Side-chain requirements of a minibinder against nickel-responsive regulator 1

The surface that the binder covers on nickel-responsive regulator 1, from unclassified Candidatus Nanohaloarchaea, consists mostly of β-strands. It offers a hydrophobic face bordered by polar and charged side chains, and a strand edge available for backbone hydrogen bonds.

The target sequence is: MSVVSVSLNDKLLEDIDDFMDEQGFSGRSEVMRTAVRALLRDRKEISGLEGTVDAVIIVTHEDEDSGEIDDIQHDYQETIRTQLHNHMDEHKCLEVFMLHGEAEKVKELYNKFQASSKVEQAKIIVP

The starting design, a minibinder of 70 residues, is: DSFIELAIRALLEALQLNPGGTEFSFSFKDPDGNRRTETVTAPDEDDEERERKILNTFLRVIRKVARRLS

The two are predicted to dock like this:
């Protein structure tokens, strides 16, 4: 068994503790292991995409963080066929990116959204 | 067609995530390569009428995009 230390901001730690209490997890380590397994499963599911594909990525973010979303998507304009943009409430935005192109570009874009700390939620839908 | 089915699934997800949304923008590239945007704004309408307007506009955009995929 290996021990690894990670740095998490205070808000995320509070959310983890709240979730742990609500769902009956015995500790932070159990929550973290469960979350990591889910992330790896999701990425494994898209790893098999090859060739030219259709896909959708849905992103939510704070309105003030639109600059990072714009920066990420800028390099994928040829893959983005249609984009739906919506203000969820006064401070949050929802983006729906409808994609057509090389699977590598689709996976690359999804992974960049998933890795961004400014993205609240990133979801991918494939046929 | 798989693209049209995927597009409908995406819209349904978006509507579930933001049932009270009052403005939706749809961006697409026309045959000349220019990016175009259509916007639906329904701030004072009830939820059912707003969703209908969003759906109708979305389907109009998707039909244009789907023809270029076949």
């Amino acid at each position: 068994m290996s021990v690894v230390s990670v740095s998490l901001n205070d808000k995320l730690l509070e959310d983890i503790d709240d979730f742990m209490d609500e769902q009956g997890f015995s500790g932070r380590s159990e929550v973290m292991r469960t979350a990591v397994r889910a992330l790896l499963r999701d990425r494994k599911e898209i790893s098999g995409l090859e060739g030219t594909v259709d896909a959708v990525i849905i992103v939510t973010h704070e309105d003030e963080d639109s600059g990072e979303i714009d920066d990420i998507q800028h390099d994928y304009q040829e893959t983005i066929r249609t984009q739906l943009h919506n203000h969820m409430d006064e401070h949050k935005c929802l983006e729906v990116f409808m994609l057509h192109g090389e699977a590598e570009k689709v996976k690359e874009l999804y992974n960049k959204f998933q890795a961004s700390s400014k993205v609240e939620q990133a979801k991918i839908i494939v046929p | 067609d798989s693209f049209i089915e995927l597009a409908i699934r995406a819209l349904l997800e978006a509507l579930q995530l933001n049932p009270g949304g009052t403005e939706f923008s749809f961006s697409f590239k026309d045959p000349d390569g220019n990016r175009r945007t259509e916007t639906v704004t329904a701030p004072d309408e009830d939820d059912e009428e707003r969703e209908r307007k969003i759906l109708n506009t979305f389907l109009r955009v998707i039909r244009k995009v789907a023809r270029r995929l076949s």

In this design, the first helix lies across target Val56, Ile58, Met98 and Ile125. The first strand pairs with the target's backbone at Gln83 and His85, and the second helix reaches target Arg81, Met98 and His100. All structures here are computed, so every effect on binding is a prediction and not a measurement. Each trial makes substitutions in the best binder so far, called the reference, and is judged against it.

Trial 1 introduces p.Glu23Ser/p.Phe58Arg, and the modelled interaction gets weaker. In the reference, the backbone of binder Glu23 hydrogen-bonds to target Asn86, while Phe58, on the second helix, rests against target Met98. The variant cannot be placed reliably. A charge beside the hydrophobic methionine is a plausible cost, although the two substitutions are not separated.

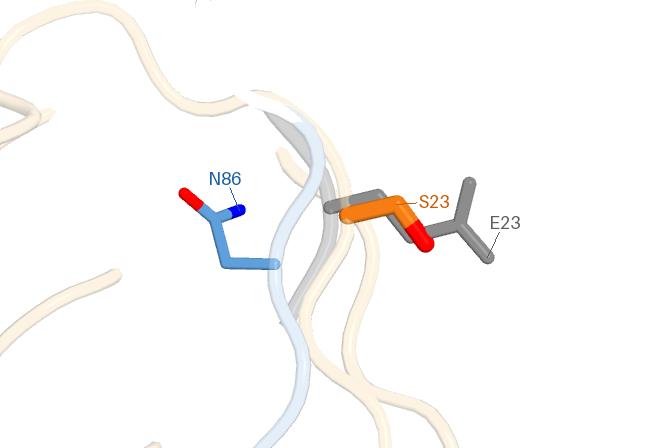
The substitution p.Glu23Ser beside target Asn86, with the old side chain in gray, the new one in orange and the target residue in blue. Dashes in these pictures mark polar contacts in a single prediction; the text goes by what most predictions agree on, which may be fewer bonds.

In trial 2, p.Phe24Thr/p.Arg35Phe is predicted to be deleterious. Binder Phe24, on the first strand, normally covers target Leu84 and Asn86, and Arg35, on the second, hydrogen-bonds to target Gln77. The new contacts are uncertain, but threonine offers less packing surface and a phenylalanine side chain cannot replace that bond, so either could contribute.

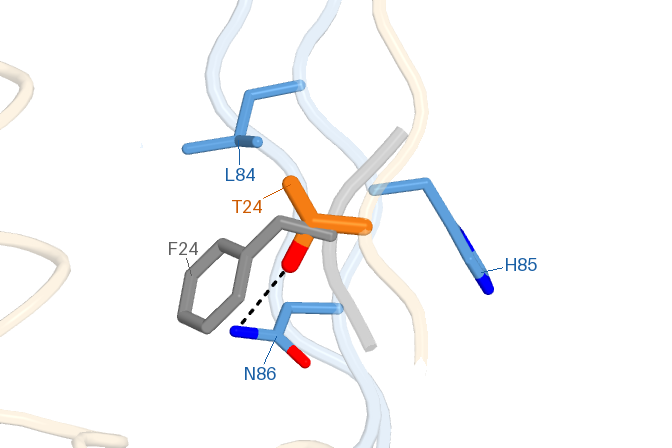
Binder p.Phe24Thr with target Leu84, His85 and Asn86.

With p.Phe3Ala, in trial 3, the modelled interaction gets weaker. The ring of binder Phe3 extends from the first helix onto target Asp54 and Met98, and without it no dependable binding arrangement emerges. A methyl group is probably too small to fill this space.

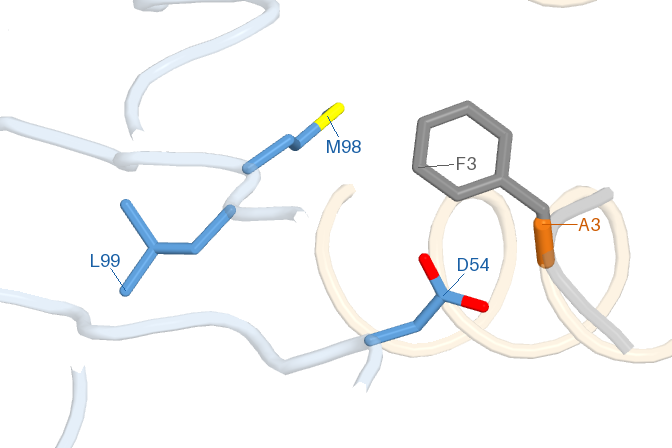
Binder p.Phe3Ala with target Asp54, Met98 and Leu99.

Trial 4 tests p.Ser2Phe/p.Phe24Val, which is predicted to be deleterious. Binder Ser2 only grazes target Asp54, whereas Phe24 sits against target Leu84 and Asn86. The variant's position is unresolved; valine may be too short to replace the ring, or phenylalanine may suit the acidic neighbour poorly.

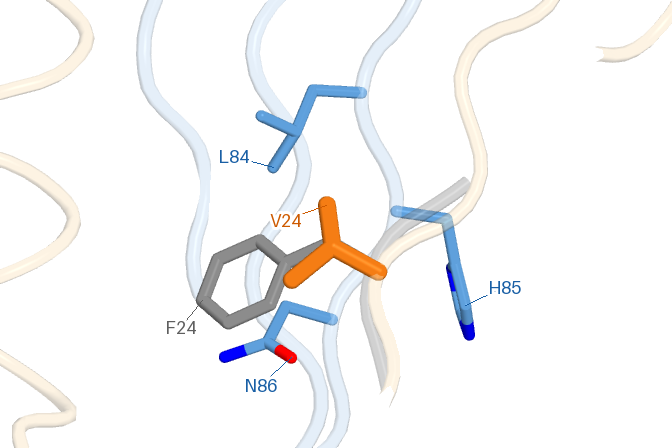
Target Leu84, His85 and Asn86 around binder p.Phe24Val.

In trial 5, p.Glu13Arg/p.Phe24Met makes the modelled interaction weaker. Binder Glu13, on the first helix, lies against target Ile58 and forms a salt bridge with target Lys123. Arginine would bring like charges together, while methionine would replace the rigid ring over target Leu84 with a flexible chain. Both explanations remain inferences, as the variant has no reliable structure on the target.

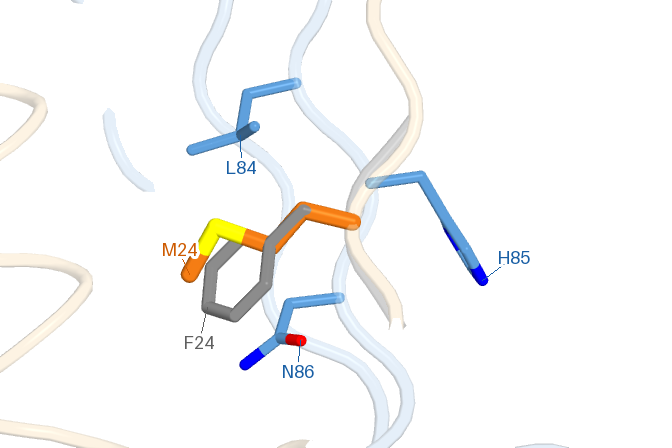
Binder p.Phe24Met beside target Leu84, His85 and Asn86.

The substitution in trial 6, p.Phe28Trp, is predicted to be neutral. Binder Phe28, on the first strand, brushes target Arg81 and Thr82, and tryptophan makes similarly faint contact with target Thr82, Gln83 and Leu84. The larger ring seems to find no useful packing, and it is not retained.

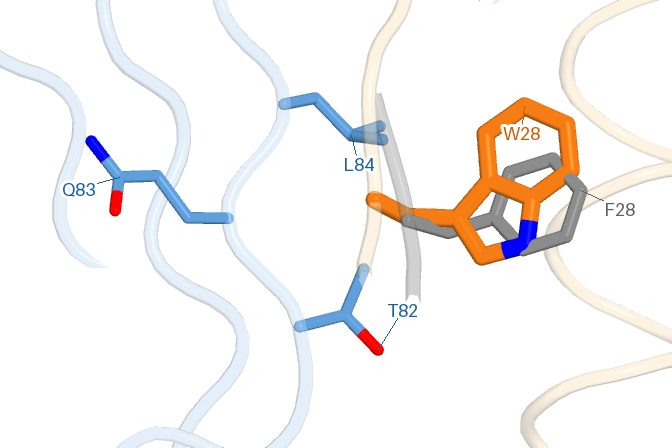
Binder p.Phe28Trp with target Thr82, Gln83 and Leu84, the old binder superimposed on the new pose.

Trial 7 makes p.Ala7Leu, and the modelled interaction gets weaker. Binder Ala7, on the first helix, meets target Met98 directly. Although leucine is chemically compatible with methionine, the variant finds no convincing fit, which suggests too little room for a larger side chain.

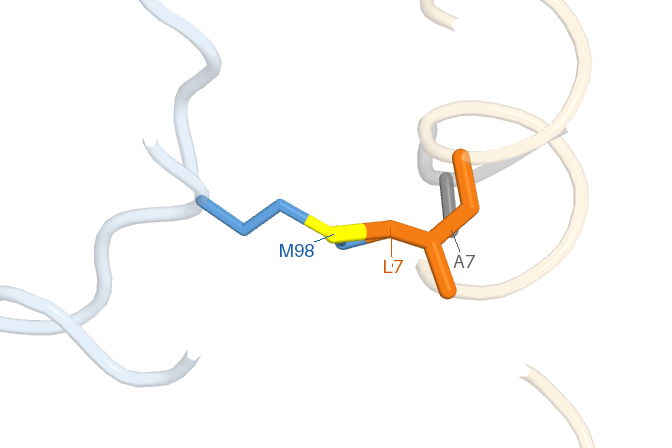
Binder p.Ala7Leu facing target Met98.

In trial 8, the combination p.Ala7Leu/p.Ile62Val is predicted to be deleterious. Binder Ile62, on the second helix, lightly contacts the same target Met98 that Ala7 rests on. Shortening it does not compensate for the leucine, and the bound arrangement stays uncertain, consistent with continued crowding at position 7.

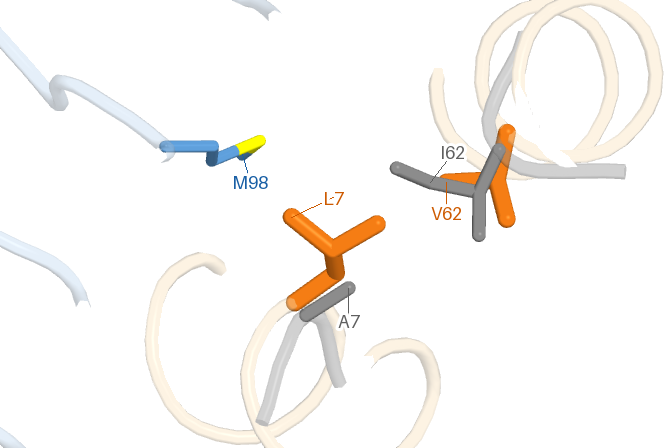
Binder p.Ala7Leu/p.Ile62Val with target Met98.

Trial 9 introduces p.Glu13Trp, with which the modelled interaction becomes weaker. Tryptophan might in principle cover target Ile58, as the glutamate does, but it cannot form the salt bridge to target Lys123. Its actual contacts are undetermined. Together with trial 5, the result suggests that the negative charge matters here.

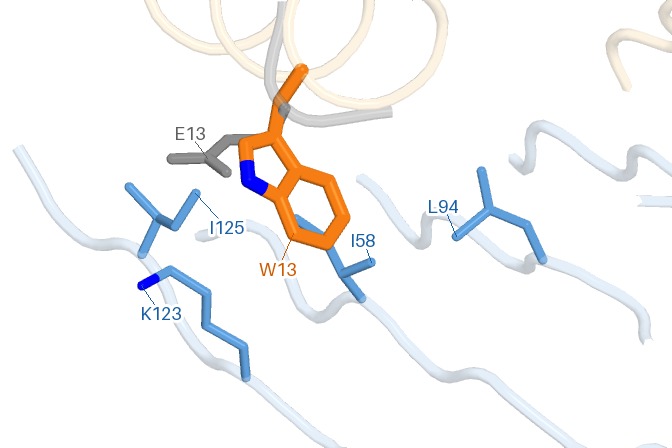
Binder p.Glu13Trp among target Ile58, Leu94, Lys123 and Ile125.

In trial 10, p.Ala7Gly is predicted to be beneficial. Removing the methyl group leaves only slight contact with target Met98, but binder Ser2 gains a hydrogen bond to target Asp54. Glycine usually destabilizes a helix, yet here it may let the helix settle more favorably against the target, a reading that also fits the leucine variants. This design becomes the reference.

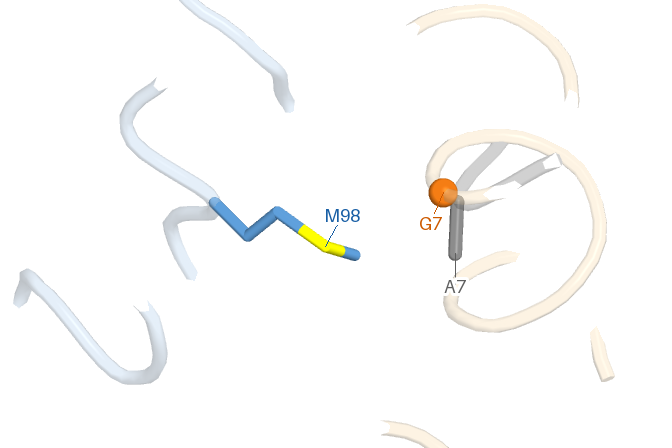
Binder p.Ala7Gly facing target Met98.

With p.Arg9Asp/p.Glu23Gly, in trial 11, the modelled interaction gets much weaker. Binder Arg9, on the first helix, only skims target Ile125, Val126 and Pro127, and Glu23 bonds to target Asn86 through backbone atoms that glycine also has. These contacts do not explain so large a loss, and the variant cannot be positioned with confidence. Charge reversal or a loosened strand may be responsible.

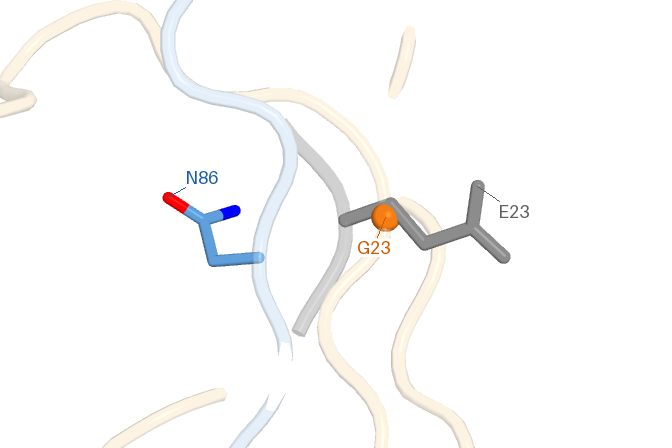
Binder p.Glu23Gly beside target Asn86.

Trial 12 tests p.Ser27Gly, which is predicted to be deleterious. The backbone hydrogen bond from this first-strand position to target Gln83 survives, but binder Ser2 loses its bond to target Asp54. Glycine is a poor strand former, and its flexibility may disturb the binder's seating beyond the substituted site.

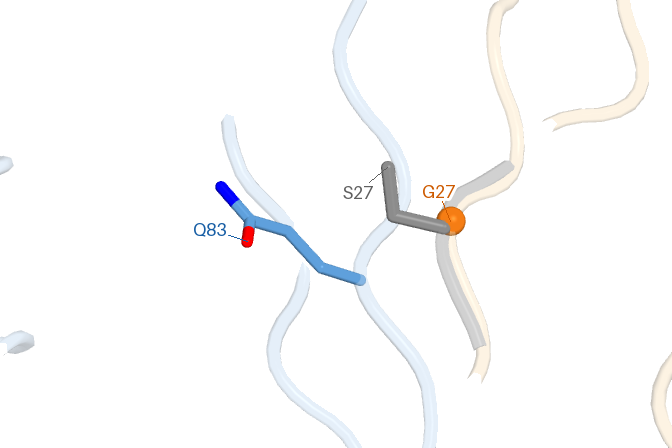
Binder p.Ser27Gly beside target Gln83.

In trial 13, p.Phe26Tyr makes the modelled interaction weaker. Binder Phe26 projects from the first strand onto target Leu84, and the tyrosine variant yields no trustworthy complex. Since the residues differ only by a hydroxyl, this hydrophobic site probably lacks either the room or a hydrogen-bonding partner for it.

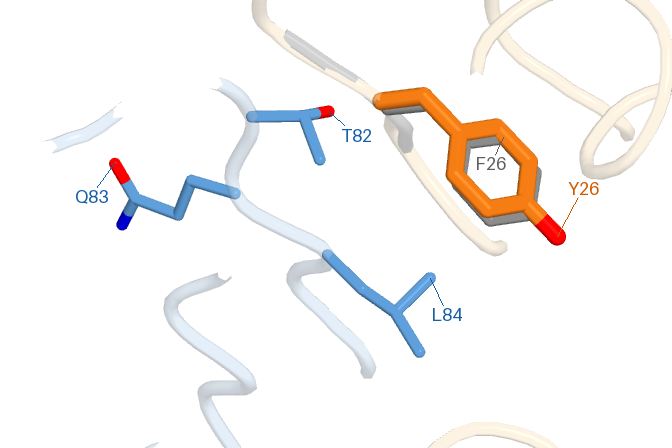
Binder p.Phe26Tyr with target Thr82, Gln83 and Leu84.

In trial 14, p.Phe24Tyr makes the modelled interaction stronger. Tyrosine covers target Leu84 and Asn86 just as phenylalanine does, so the contacts do not account for the gain. The partly polar surroundings near the asparagine may suit a hydroxyl better than those of binder position 26. Tyr24 joins Gly7 in the reference.

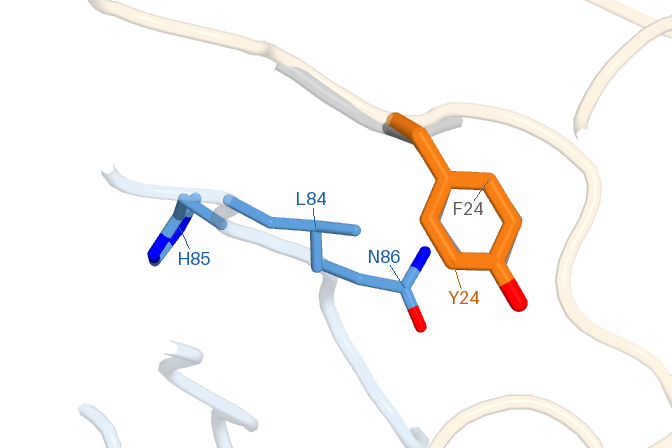
Binder p.Phe24Tyr with target Leu84, His85 and Asn86.

The pair in trial 15, p.Leu6Trp/p.Phe26Ile, is predicted to be strongly deleterious. In the current reference, binder Leu6 on the first helix nestles among target Asp54, Ala55, Ile125, Val126 and Pro127, while Phe26 meets target Leu84. No credible placement is found for the variant. Tryptophan may overfill the first site and isoleucine underfill the second, but their shares are unknown.

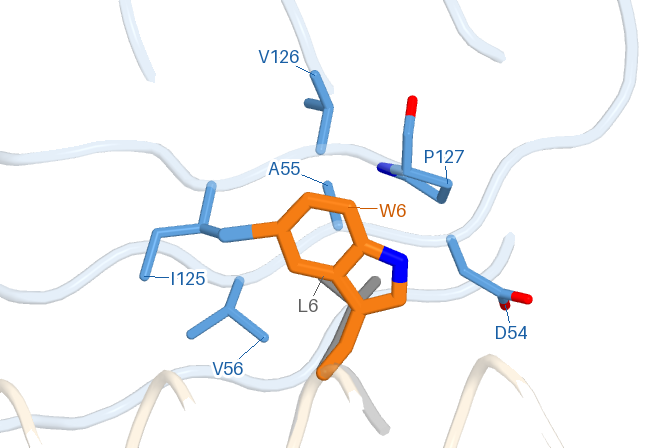
Binder p.Leu6Trp among target Asp54, Ala55, Val56, Ile125, Val126 and Pro127.

Trial 16 introduces p.Tyr24Phe/p.Arg35Tyr, and the modelled interaction gets weaker. Binder position 24 still covers target Leu84 and Asn86, and position 35, by now only marginally in contact with target Gln77, remains so. New packing of binder Leu6 on target Val56 and binder Leu17 on target Leu94 does not offset the loss. The result agrees with trial 14 in favoring Tyr24, although Tyr35 may contribute.

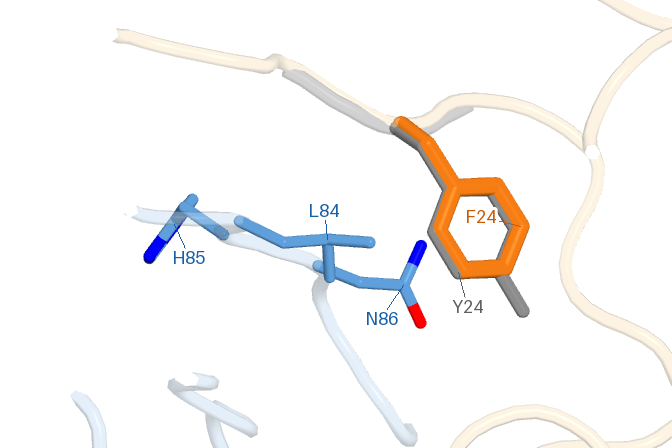
Target Leu84, His85 and Asn86 around binder p.Tyr24Phe.

In trial 17, p.Leu6Ala is predicted to be strongly deleterious. Alanine keeps contact with target Pro127 but gives up the leucine's packing against target Asp54, Ala55, Ile125 and Val126. Binder Ser2 now also leans on that proline, while binder Glu23 loses its backbone bond to target Asn86. Leu6 thus appears to be an anchor whose removal affects even the paired strand.

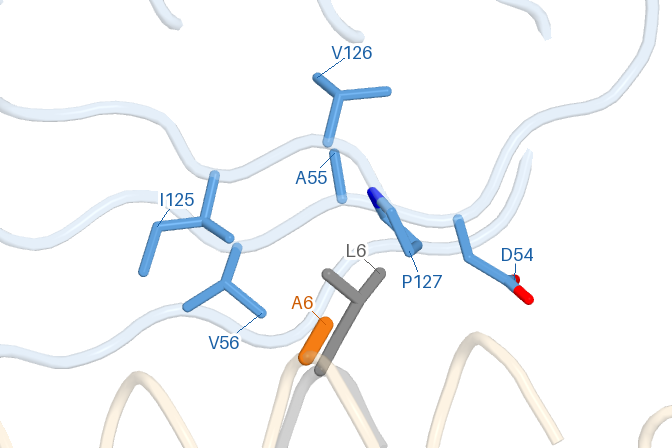
Binder p.Leu6Ala among target Asp54, Ala55, Val56, Ile125, Val126 and Pro127.

With p.Leu11Tyr/p.Ser25Leu, in trial 18, the modelled interaction becomes weaker. Binder Leu11, on the first helix, just reaches target Leu84, whereas tyrosine has no persistent target contact. Binder Leu25 preserves the backbone bond to target His85, and binder Phe28 gains packing against target Thr82. The contacts leave the loss largely unexplained; strain within the binder is one possibility.

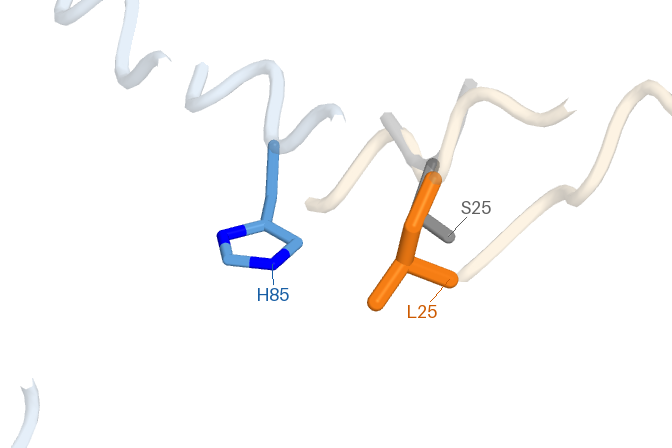
Binder p.Ser25Leu beside target His85.

Trial 19 tests p.Phe3Tyr/p.Ser27Thr, which is predicted to be beneficial. Binder Tyr3 keeps the backbone bond to target Asp54 and the packing against target Asp54, Arg81 and Met98 that Phe3 has in the reference. It adds packing on target His100 and hydrogen bonds to both the backbone and side chain of target Thr82, which binder Ile62 now also contacts. Binder Thr27 maintains the backbone pairing with target Gln83. The new hydroxyl bonds offer a plausible explanation, but threonine's preference for strands may also help, and neither substitution is tested alone. Both are carried forward.

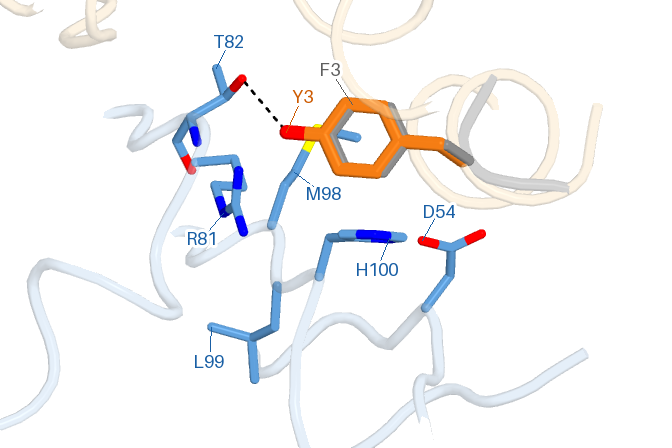
Binder p.Phe3Tyr with target Asp54, Arg81, Thr82, Met98, Leu99 and His100.

The best design overall carries p.Phe3Tyr/p.Ala7Gly/p.Phe24Tyr/p.Ser27Thr. Its modelled interaction is much stronger than that of the starting design, and its interface is predicted with confidence.

Its sequence is: DSYIELGIRALLEALQLNPGGTEYSFTFKDPDGNRRTETVTAPDEDDEERERKILNTFLRVIRKVARRLS

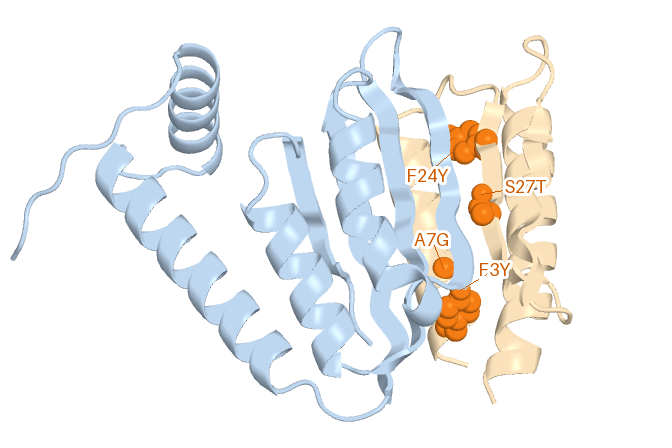
The whole final complex, with the target in pale blue, the binder in pale orange and the side chains that differ from the start as orange spheres.

The predictions favor a binder that fits a helix closely onto the target's hydrophobic face and pairs a strand with its edge. On the helix, they favor leucine at position 6, between target Ala55 and Ile125, and an aromatic ring at position 3 over target Met98, where tyrosine can also bond to target Thr82. Position 7 does best with glycine, and position 13 with glutamate opposite target Lys123.

On the strand, binder positions 23, 25 and 27 supply backbone bonds to target Asn86, His85 and Gln83. Between them, the predictions prefer tyrosine at 24 and phenylalanine at 26, both over target Leu84. Binder Phe58, Ile62 and Leu69 add hydrophobic cover from the second helix, and binder Lys29 forms a salt bridge with target Glu78, although none of these is tested individually. The changes to avoid, on these predictions, are shrinking the anchors at 3 and 6, adding bulk at 7, removing the negative charge at 13, placing a hydroxyl on the ring at 26 and introducing glycine into the paired strand.